# Fitting a nanobody to TusD

How can one binder suit a surface that mixes greasy side chains with charged ones? Nonpolar groups gain from being covered, while charged groups pay for losing water unless they find a partner. This site on TusD, a sulfurtransferase complex subunit from Buchnera aphidicola, has both kinds, spread over helices, strands and loops. All structures and outcomes here are computed predictions, not measured results.

Target sequence: MKFTIIVSSGIEKQGLISAYLFSYHLLKLKHKLIGVFFYSEGVLNSNSMILKKEKKLDVICKWEFLSNKFHFPLHICSNAGLRKGILSNVDAGILGFQEGNLRNSFQYSGLSEWFALVSKCDRMIHF

Starting nanobody (VHH): QVQLQESGGGLVQAGGSLRLSCAASGRTFSIKTMGWFRQAPGKEREFVAAVSRDDGSTYYADSVKGRFTISRDNAKNTVFLQMNSLKPEDTAVYYCAGAYGRGYTSDPDYYFYWGKGTQVTVSS

This is the structural model for those sequences.
Amino acid sequence: MKFTIIVSSGIEKQGLISAYLFSYHLLKLKHKLIGVFFYSEGVLNSNSMILKKEKKLDVICKWEFLSNKFHFPLHICSNAGLRKGILSNVDAGILGFQEGNLRNSFQYSGLSEWFALVSKCDRMIHF
Amino acid sequence: QVQLQESGGGLVQAGGSLRLSCAASGRTFSIKTMGWFRQAPGKEREFVAAVSRDDGSTYYADSVKGRFTISRDNAKNTVFLQMNSLKPEDTAVYYCAGAYGRGYTSDPDYYFYWGKGTQVTVSS
């Protein structure tokens, strides 16, 4: 079964952790996760400049490891990202900053990528 | 939306070479991996090769390693498959495919965009 996971929960919220655990277990059960889409407050999870006191408590690092191992994309809604101060290196350069704060493993995405996920997945779960 | 168009297929004798091209148009900036699959009549679509945008890493099915070379021209959003030492077993329709993920996968379910295919026929 092909899954898409949608995350609107911001940093330090249970929705982010629940989405990760659900994704981990569906992959262990040999289902396919074809993408994770972060929007609304969820885009804040892609901020590379958030300090973590303990690396083992960093759920985003766990997401990145899982994404790399199972080859699924981590999408963020580009409009929501820009409104909430999440900049790619390209956008940061245009605005006069030395570098952006979008974590390398995440990619800007919009309606085109959203519709591709919707049309391809069997189940879509929102956290 | 992304559209993929293959070209360069045709008829060639065993031992010969062909170069396939795949041009991507539309909203291509979000495509992080492009690859080639092939399908012979009555068989399932099988992975041939892929190239990653991140570091240019290339990946090949065992059956084509050493004979096929995948490359990408990022400026033109084009991917090439150089096929050398062709065998009759390489006869198939070759499809270009695009994926959002940065990692390589041989699973066609992770590729979201597909060309219409180009026929490659290798005669003995």

Numbering runs sequentially along each chain rather than following an antibody scheme. Changes always refer to the nanobody, and each mutant is made from the best design so far and compared with it.

At the start, the nanobody's CDR1 loop meets target Q107 and E113. Its CDR3 loop covers target P73, H75, I34, A116 and L117 and reaches the target lysines K2, K32 and K120.

## CDR3 and its neighbouring loops

What does Y100F in CDR3 do?

Result: The calculation favors it, and F100 is carried forward. Both rings lie against target P73, H75, E113 and A116, and F100 adds a backbone hydrogen bond to target Q107. Elsewhere, binder T105 leaves target H71, and binder D109 loses a backbone hydrogen bond to target K120. The tyrosine hydroxyl has no evident partner, so removing it may make the ring cheaper to bury.

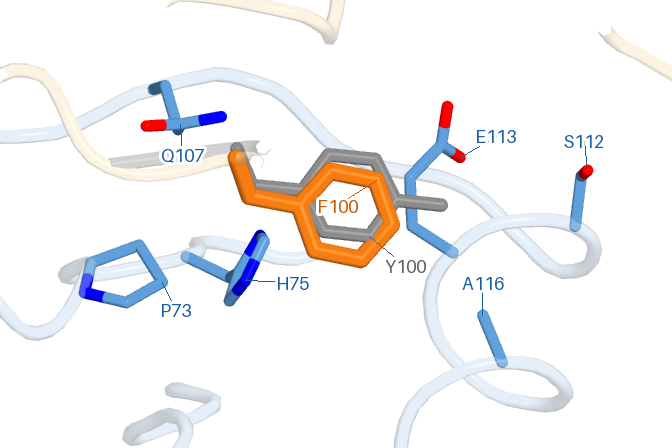
Y100F is shown among target P73, H75, Q107, E113 and A116, with the old side chain gray, the new one orange and target residues blue. These views use one predicted model apiece and draw its polar contacts as dashes; the description keeps to bonds found in a majority of the models.

How does D107Q in CDR3 fare?

Result: It ranks far worse and is dropped. Binder D107 forms a salt bridge with target K32, and with glutamine there the complex has no reliable predicted arrangement. Glutamine is longer and uncharged, so the likely cause is the loss of a well-placed negative charge.

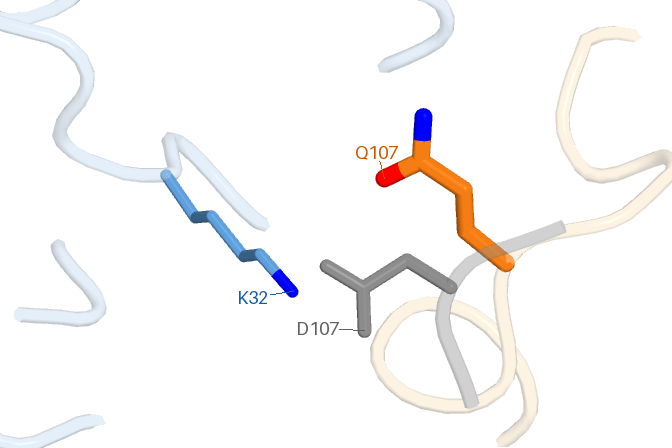
D107Q is shown beside target K32.

What happens with S30V in CDR1?

Result: The ranking hardly moves, and serine stays. Binder S30 makes a hydrogen bond to target E113 and a backbone one to target Q107. Valine loses both but still rests against E113, while binder F100 gains contact with target L117. Either those bonds are worth little or nonpolar contact makes up for them.

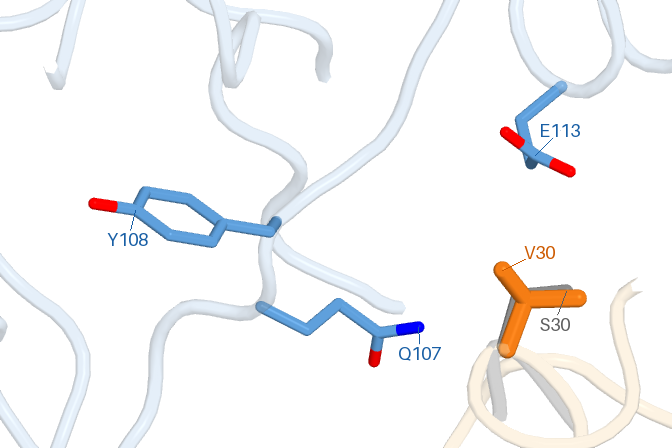
S30V is shown with target Q107, Y108 and E113.

Does D54S in CDR2 make a difference?

Result: The mutant scores about level and is not kept. Neither residue has a lasting contact with the target, which probably explains why this negative charge can be removed so easily.

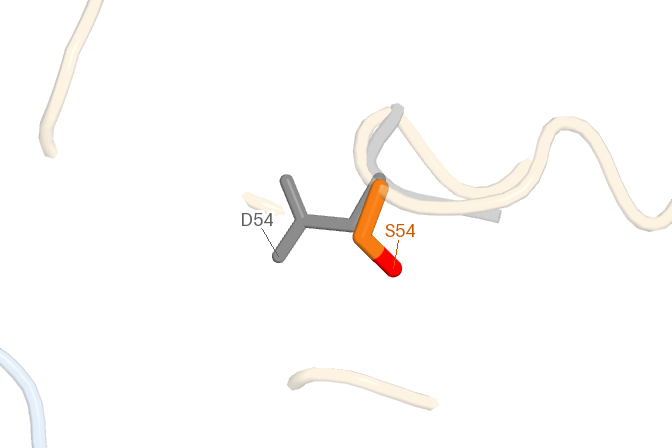
D54S is shown with no target residue near enough to draw.

What about G101T in CDR3?

Result: The calculation has no clear preference, so glycine remains. Binder G101 only grazes target P73, whereas threonine forms a hydrogen bond to the backbone of target H71. A new hydrogen bond need not be a net gain, since both partners must give up bonds to water.

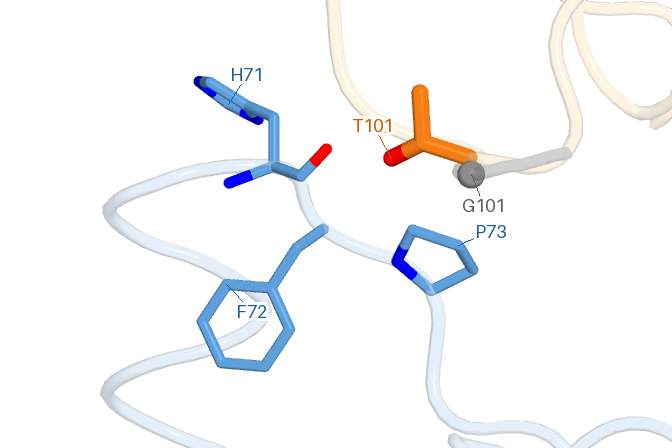
G101T is shown next to target H71, F72 and P73.

## The helix face and the loop around target H71

Where does F112M in CDR3 rank?

Result: It scores above the best design so far, and M112 joins F100. Both side chains sit against target I34, A116, L117 and K120, so the contacts alone do not explain the gain. Flexible methionine may fit this largely nonpolar patch more comfortably than a rigid ring.

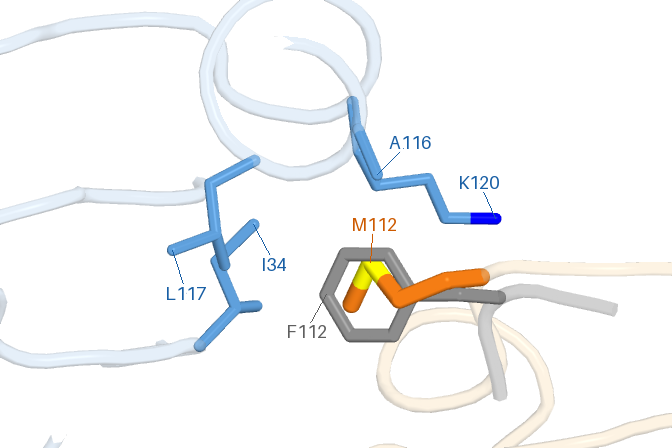
F112M is shown against target I34, A116, L117 and K120.

How does G101S compare?

Result: It ranks about the same and is set aside. Like threonine, serine bonds to the backbone of target H71, which glycine only brushes. Binder Y104 gains packing on target F70 and H71, and binder P108 gains a backbone hydrogen bond to target K120. However, binder R27 loses its packing on target E113, and binder K32 and F100 lose their contacts with target Q107. The gains and losses appear to cancel.

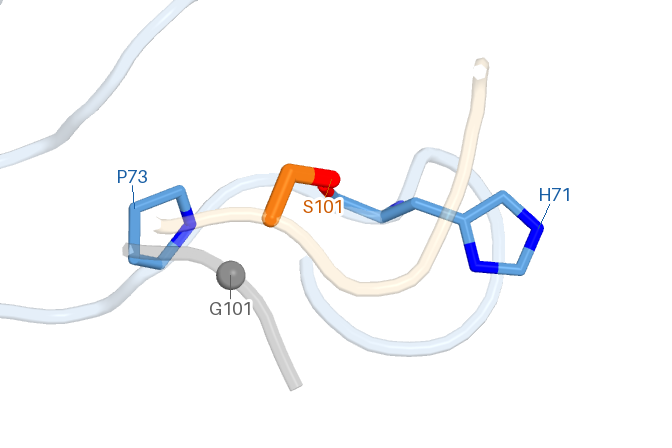
G101S is shown near target H71 and P73.

What comes of S30G + K32T + F100Q + Y111N, across CDR1 and CDR3?

Result: The calculation strongly disfavors this mutant, and it is discarded. No dependable binding mode emerges. Before the changes, binder S30 bonds to target E113, binder K32 leans on target Q107, F100 covers the patch around target P73, and Y111 bonds through its backbone to target K120. Swapping the ring at 100 for a polar amide is a plausible cause, but the four effects cannot be separated.

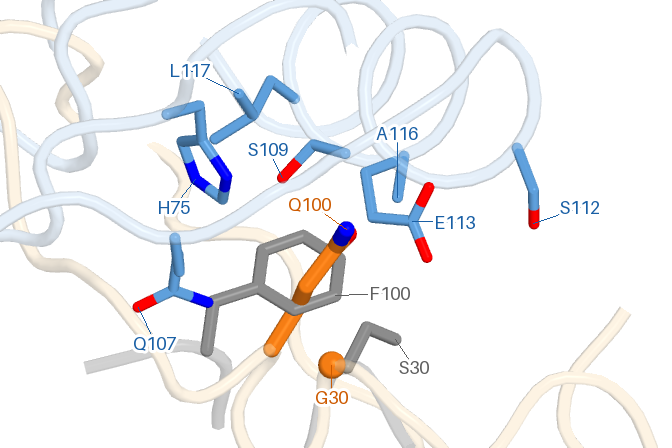
F100Q and S30G are laid onto the earlier design's pose, with target H75, Q107, E113, A116 and L117.

What is the effect of Y104N in CDR3?

Result: The ranking is essentially unchanged, and tyrosine stays. Both residues make only glancing contact with target H71, so the large ring seems to contribute little here.

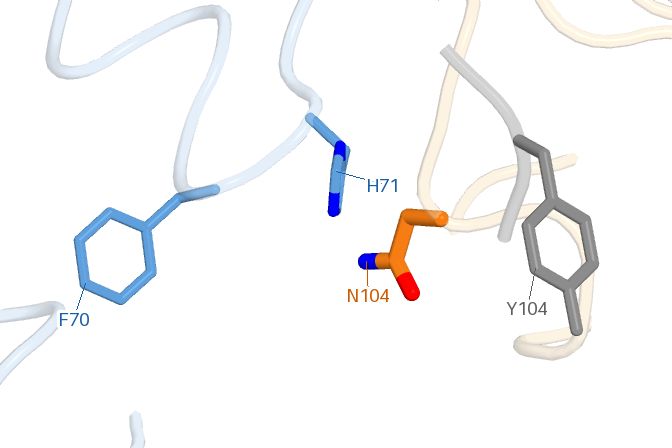
Y104N is shown beside target F70 and H71.

## The lysine edge and the outer loops

What does D109S in CDR3 bring?

Result: It scores far below the best design so far and is dropped. Binder D109 lies against target K2 and K32 and forms a salt bridge with the latter. Serine still touches K2 but offers target K32 only a hydrogen bond. Together with D107Q, this suggests that the lysines need an opposite charge and that a neutral polar group is a poor substitute.

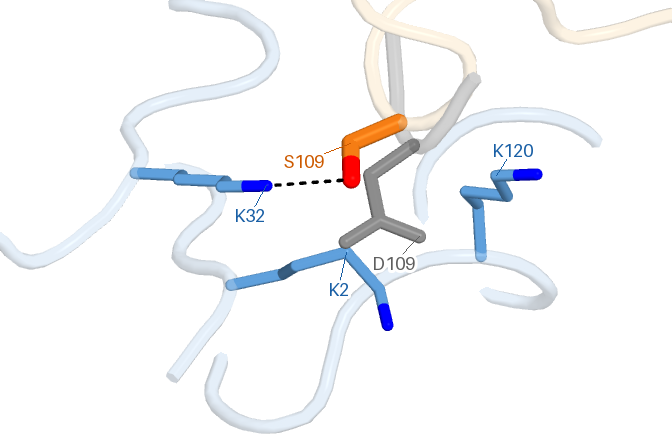
D109S is shown with target K2, K32 and K120.

How does T33A + D55S + S57T + M112F, spanning all three CDRs, turn out?

Result: It ranks roughly level and is not adopted. Binder positions 33, 55 and 57 make no persistent target contact before or after, and F112 covers the same residues as methionine. A backbone hydrogen bond to target Q107 shifts from binder F100 to G101, binder T105 regains target H71, and binder D107 loses packing on target K32. Phenylalanine brings no clear penalty in this company, so methionine's advantage may depend on context.

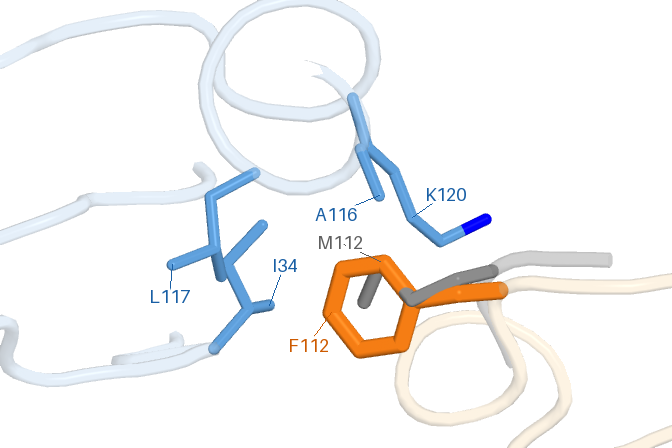
M112F is shown against target I34, A116, L117 and K120.

And S30V + R53W + D55S + Y104N, also spanning all three CDRs?

Result: This mutant ranks better, and all four changes are carried forward. Binder N104 now forms hydrogen bonds to the backbone of target F70 and H71, a job that suits an amide. V30 keeps the packing on target E113 without serine's hydrogen bond, and positions 53 and 55 still have no stable target contact. Binder P108 gains a backbone hydrogen bond to target K120, while binder R27 and D107 lose some packing.

S30V and Y104N each make little difference alone, and neither CDR2 change is tested singly. The gain therefore belongs to the combination.

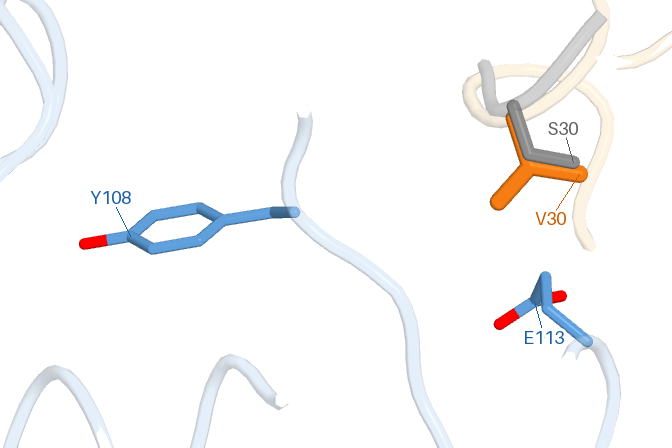
S30V is shown with target Y108 and E113.

## The two ends of CDR3

What follows from Y113K, at the end of CDR3?

Result: The calculation disfavors it, so tyrosine is retained. Binder Y113 rests on target A116, whereas lysine loses that contact and only skims target S112. A broad ring is probably a better cover for alanine's methyl group than a mobile chain with a charged tip.

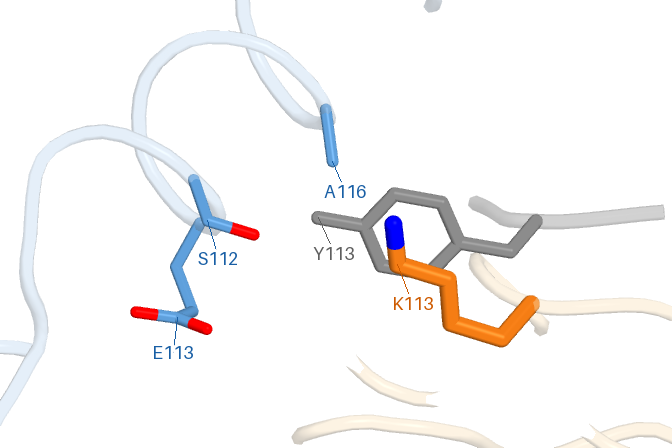
Y113K is shown near target S112, E113 and A116.

How does V30T + K32F + F100V + Y113P, in CDR1 and CDR3, rank?

Result: It ranks far worse and is discarded. The calculation cannot place it on the target with confidence. The changes affect binder V30 on target E113, binder K32 on target Q107, and the F100 and Y113 rings that both touch target A116. Losing both rings could remove much of the packing, and proline could distort the backbone, but no single change can be blamed.

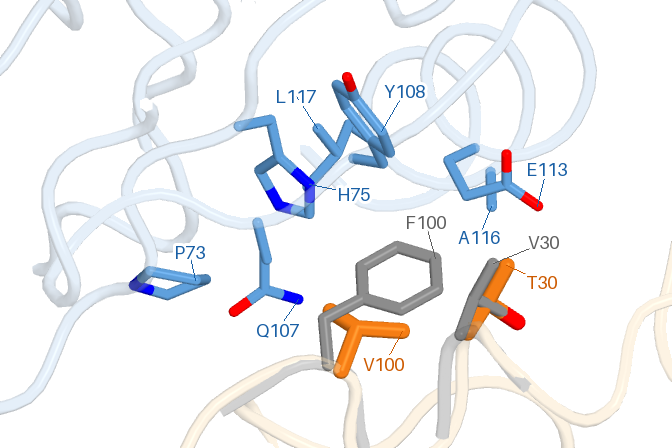
F100V and V30T are laid onto the earlier design's pose, with target P73, H75, Q107, E113, A116 and L117.

What does F100G do on its own?

Result: The mutant scores far below the best design so far, and F100 stays. The ring spans target P73, H75, E113, A116 and L117, and without it no convincing complex is predicted. Glycine probably leaves a gap and loosens the loop. This supports the suspicion that losing the ring also hurts the combined mutants that replace it.

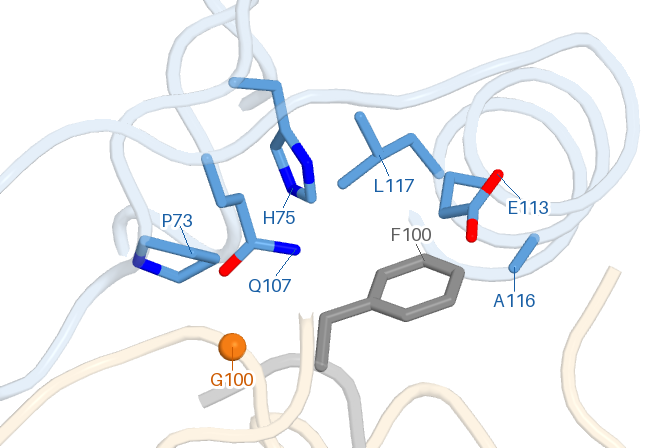
F100G is laid onto the earlier design's pose, among target P73, H75, Q107, E113, A116 and L117.

What happens with F100E + Y110F + M112I + Y113V, all in CDR3?

Result: It is heavily disfavored by the calculation and is not kept. Its position on the target becomes uncertain. The original four residues form a broad contact surface, with binder Y110 on target K32 and I34, M112 on the patch around target L117, and F100 and Y113 meeting at target A116. Glutamate at 100 would put a negative charge against nonpolar groups and near target E113, though the other changes may also contribute.

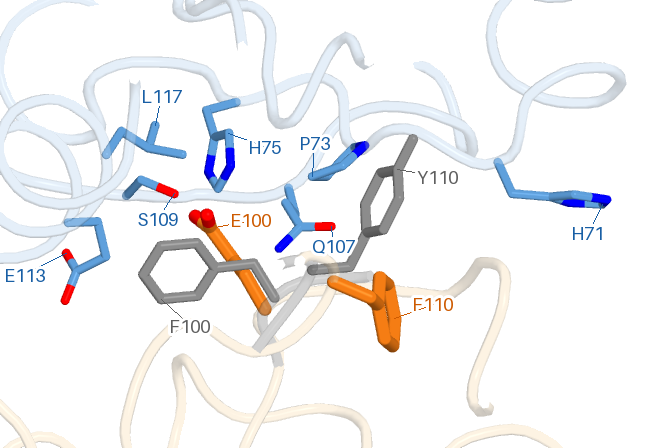
F100E and Y110F are laid onto the earlier design's pose, with target H71, P73, H75, Q107, E113 and L117.

How does K32S + G101A + D109E + Y111N, in CDR1 and CDR3, fare?

Result: It ranks far lower and is dropped. No trustworthy pose is found. Beforehand, binder K32 touches target Q107, G101 grazes target P73, D109 pairs with target K32, and Y111 bonds to target K120. Glutamate keeps the charge at 109 but extends its reach, which might spoil the pairing. With three other changes present, that remains untested.

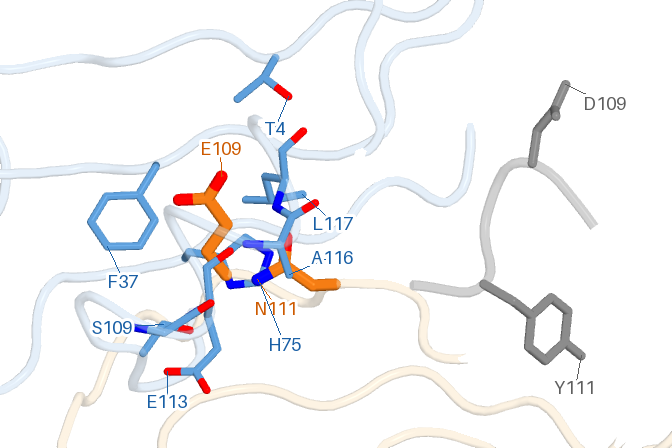
D109E and Y111N are laid onto the earlier design's pose, with target T4, F37, H75, E113, A116 and L117.

What is the effect of Y111R in CDR3?

Result: It scores far below the best design so far, and tyrosine stays. The calculation no longer settles on a binding mode. Binder Y111 meets the target only through a backbone hydrogen bond to K120, which arginine could also make, so the contacts do not explain the loss. The ring may support the shape of CDR3, or a positive charge may be unwelcome near the target's lysines.

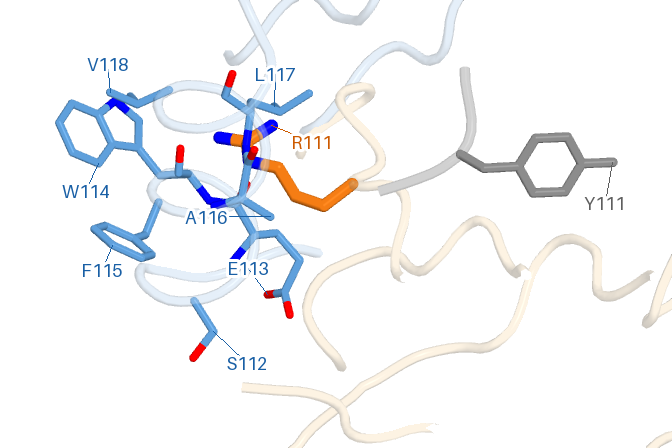
Y111R is laid onto the earlier design's pose, with target S112, E113, W114, A116 and L117.

## The whole interface

The best design overall carries S30V + R53W + D55S + Y100F + Y104N + F112M. It ranks far better than the starting nanobody in the calculation, although confidence in its predicted interface is only moderate.

Final nanobody: QVQLQESGGGLVQAGGSLRLSCAASGRTFVIKTMGWFRQAPGKEREFVAAVSWDSGSTYYADSVKGRFTISRDNAKNTVFLQMNSLKPEDTAVYYCAGAFGRGNTSDPDYYMYWGKGTQVTVSS

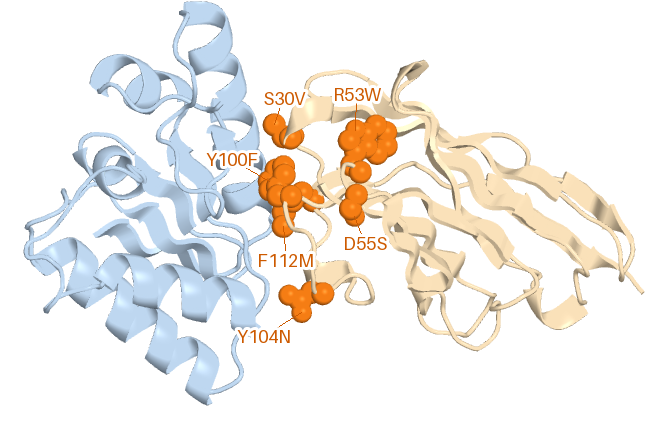
The final complex is shown with the target pale blue, the binder pale orange and the side chains that differ from the start as orange spheres.

## What this target wants from a binder

The predictions favor nonpolar cover for the surface around target P73, H75, A116 and L117. Binder position 100 does best with an aromatic ring, phenylalanine ahead of tyrosine. Position 112 suits a large hydrophobic side chain, with methionine preferred in the single-change comparison, and tyrosine at 113 helps cover target A116.

At the lysine edge, the predictions favor aspartate at both binder 107 and 109, paired with target K32. Tyrosine is worth keeping at binder 111, even though its visible contact is through the backbone. Binder R27 keeps its salt bridge to target E113 and Y110 its packing on target I34, but neither is tested alone.

Binder positions 30, 54, 101 and 104 tolerate the changes tried singly, and an extra hydrogen bond from 101 brings no predicted gain. V30, W53, S55 and N104 are favored only as a group. The calculations advise against neutralizing either CDR3 aspartate, removing the ring at 100, or replacing the tyrosines at 111 and 113 with positively charged side chains.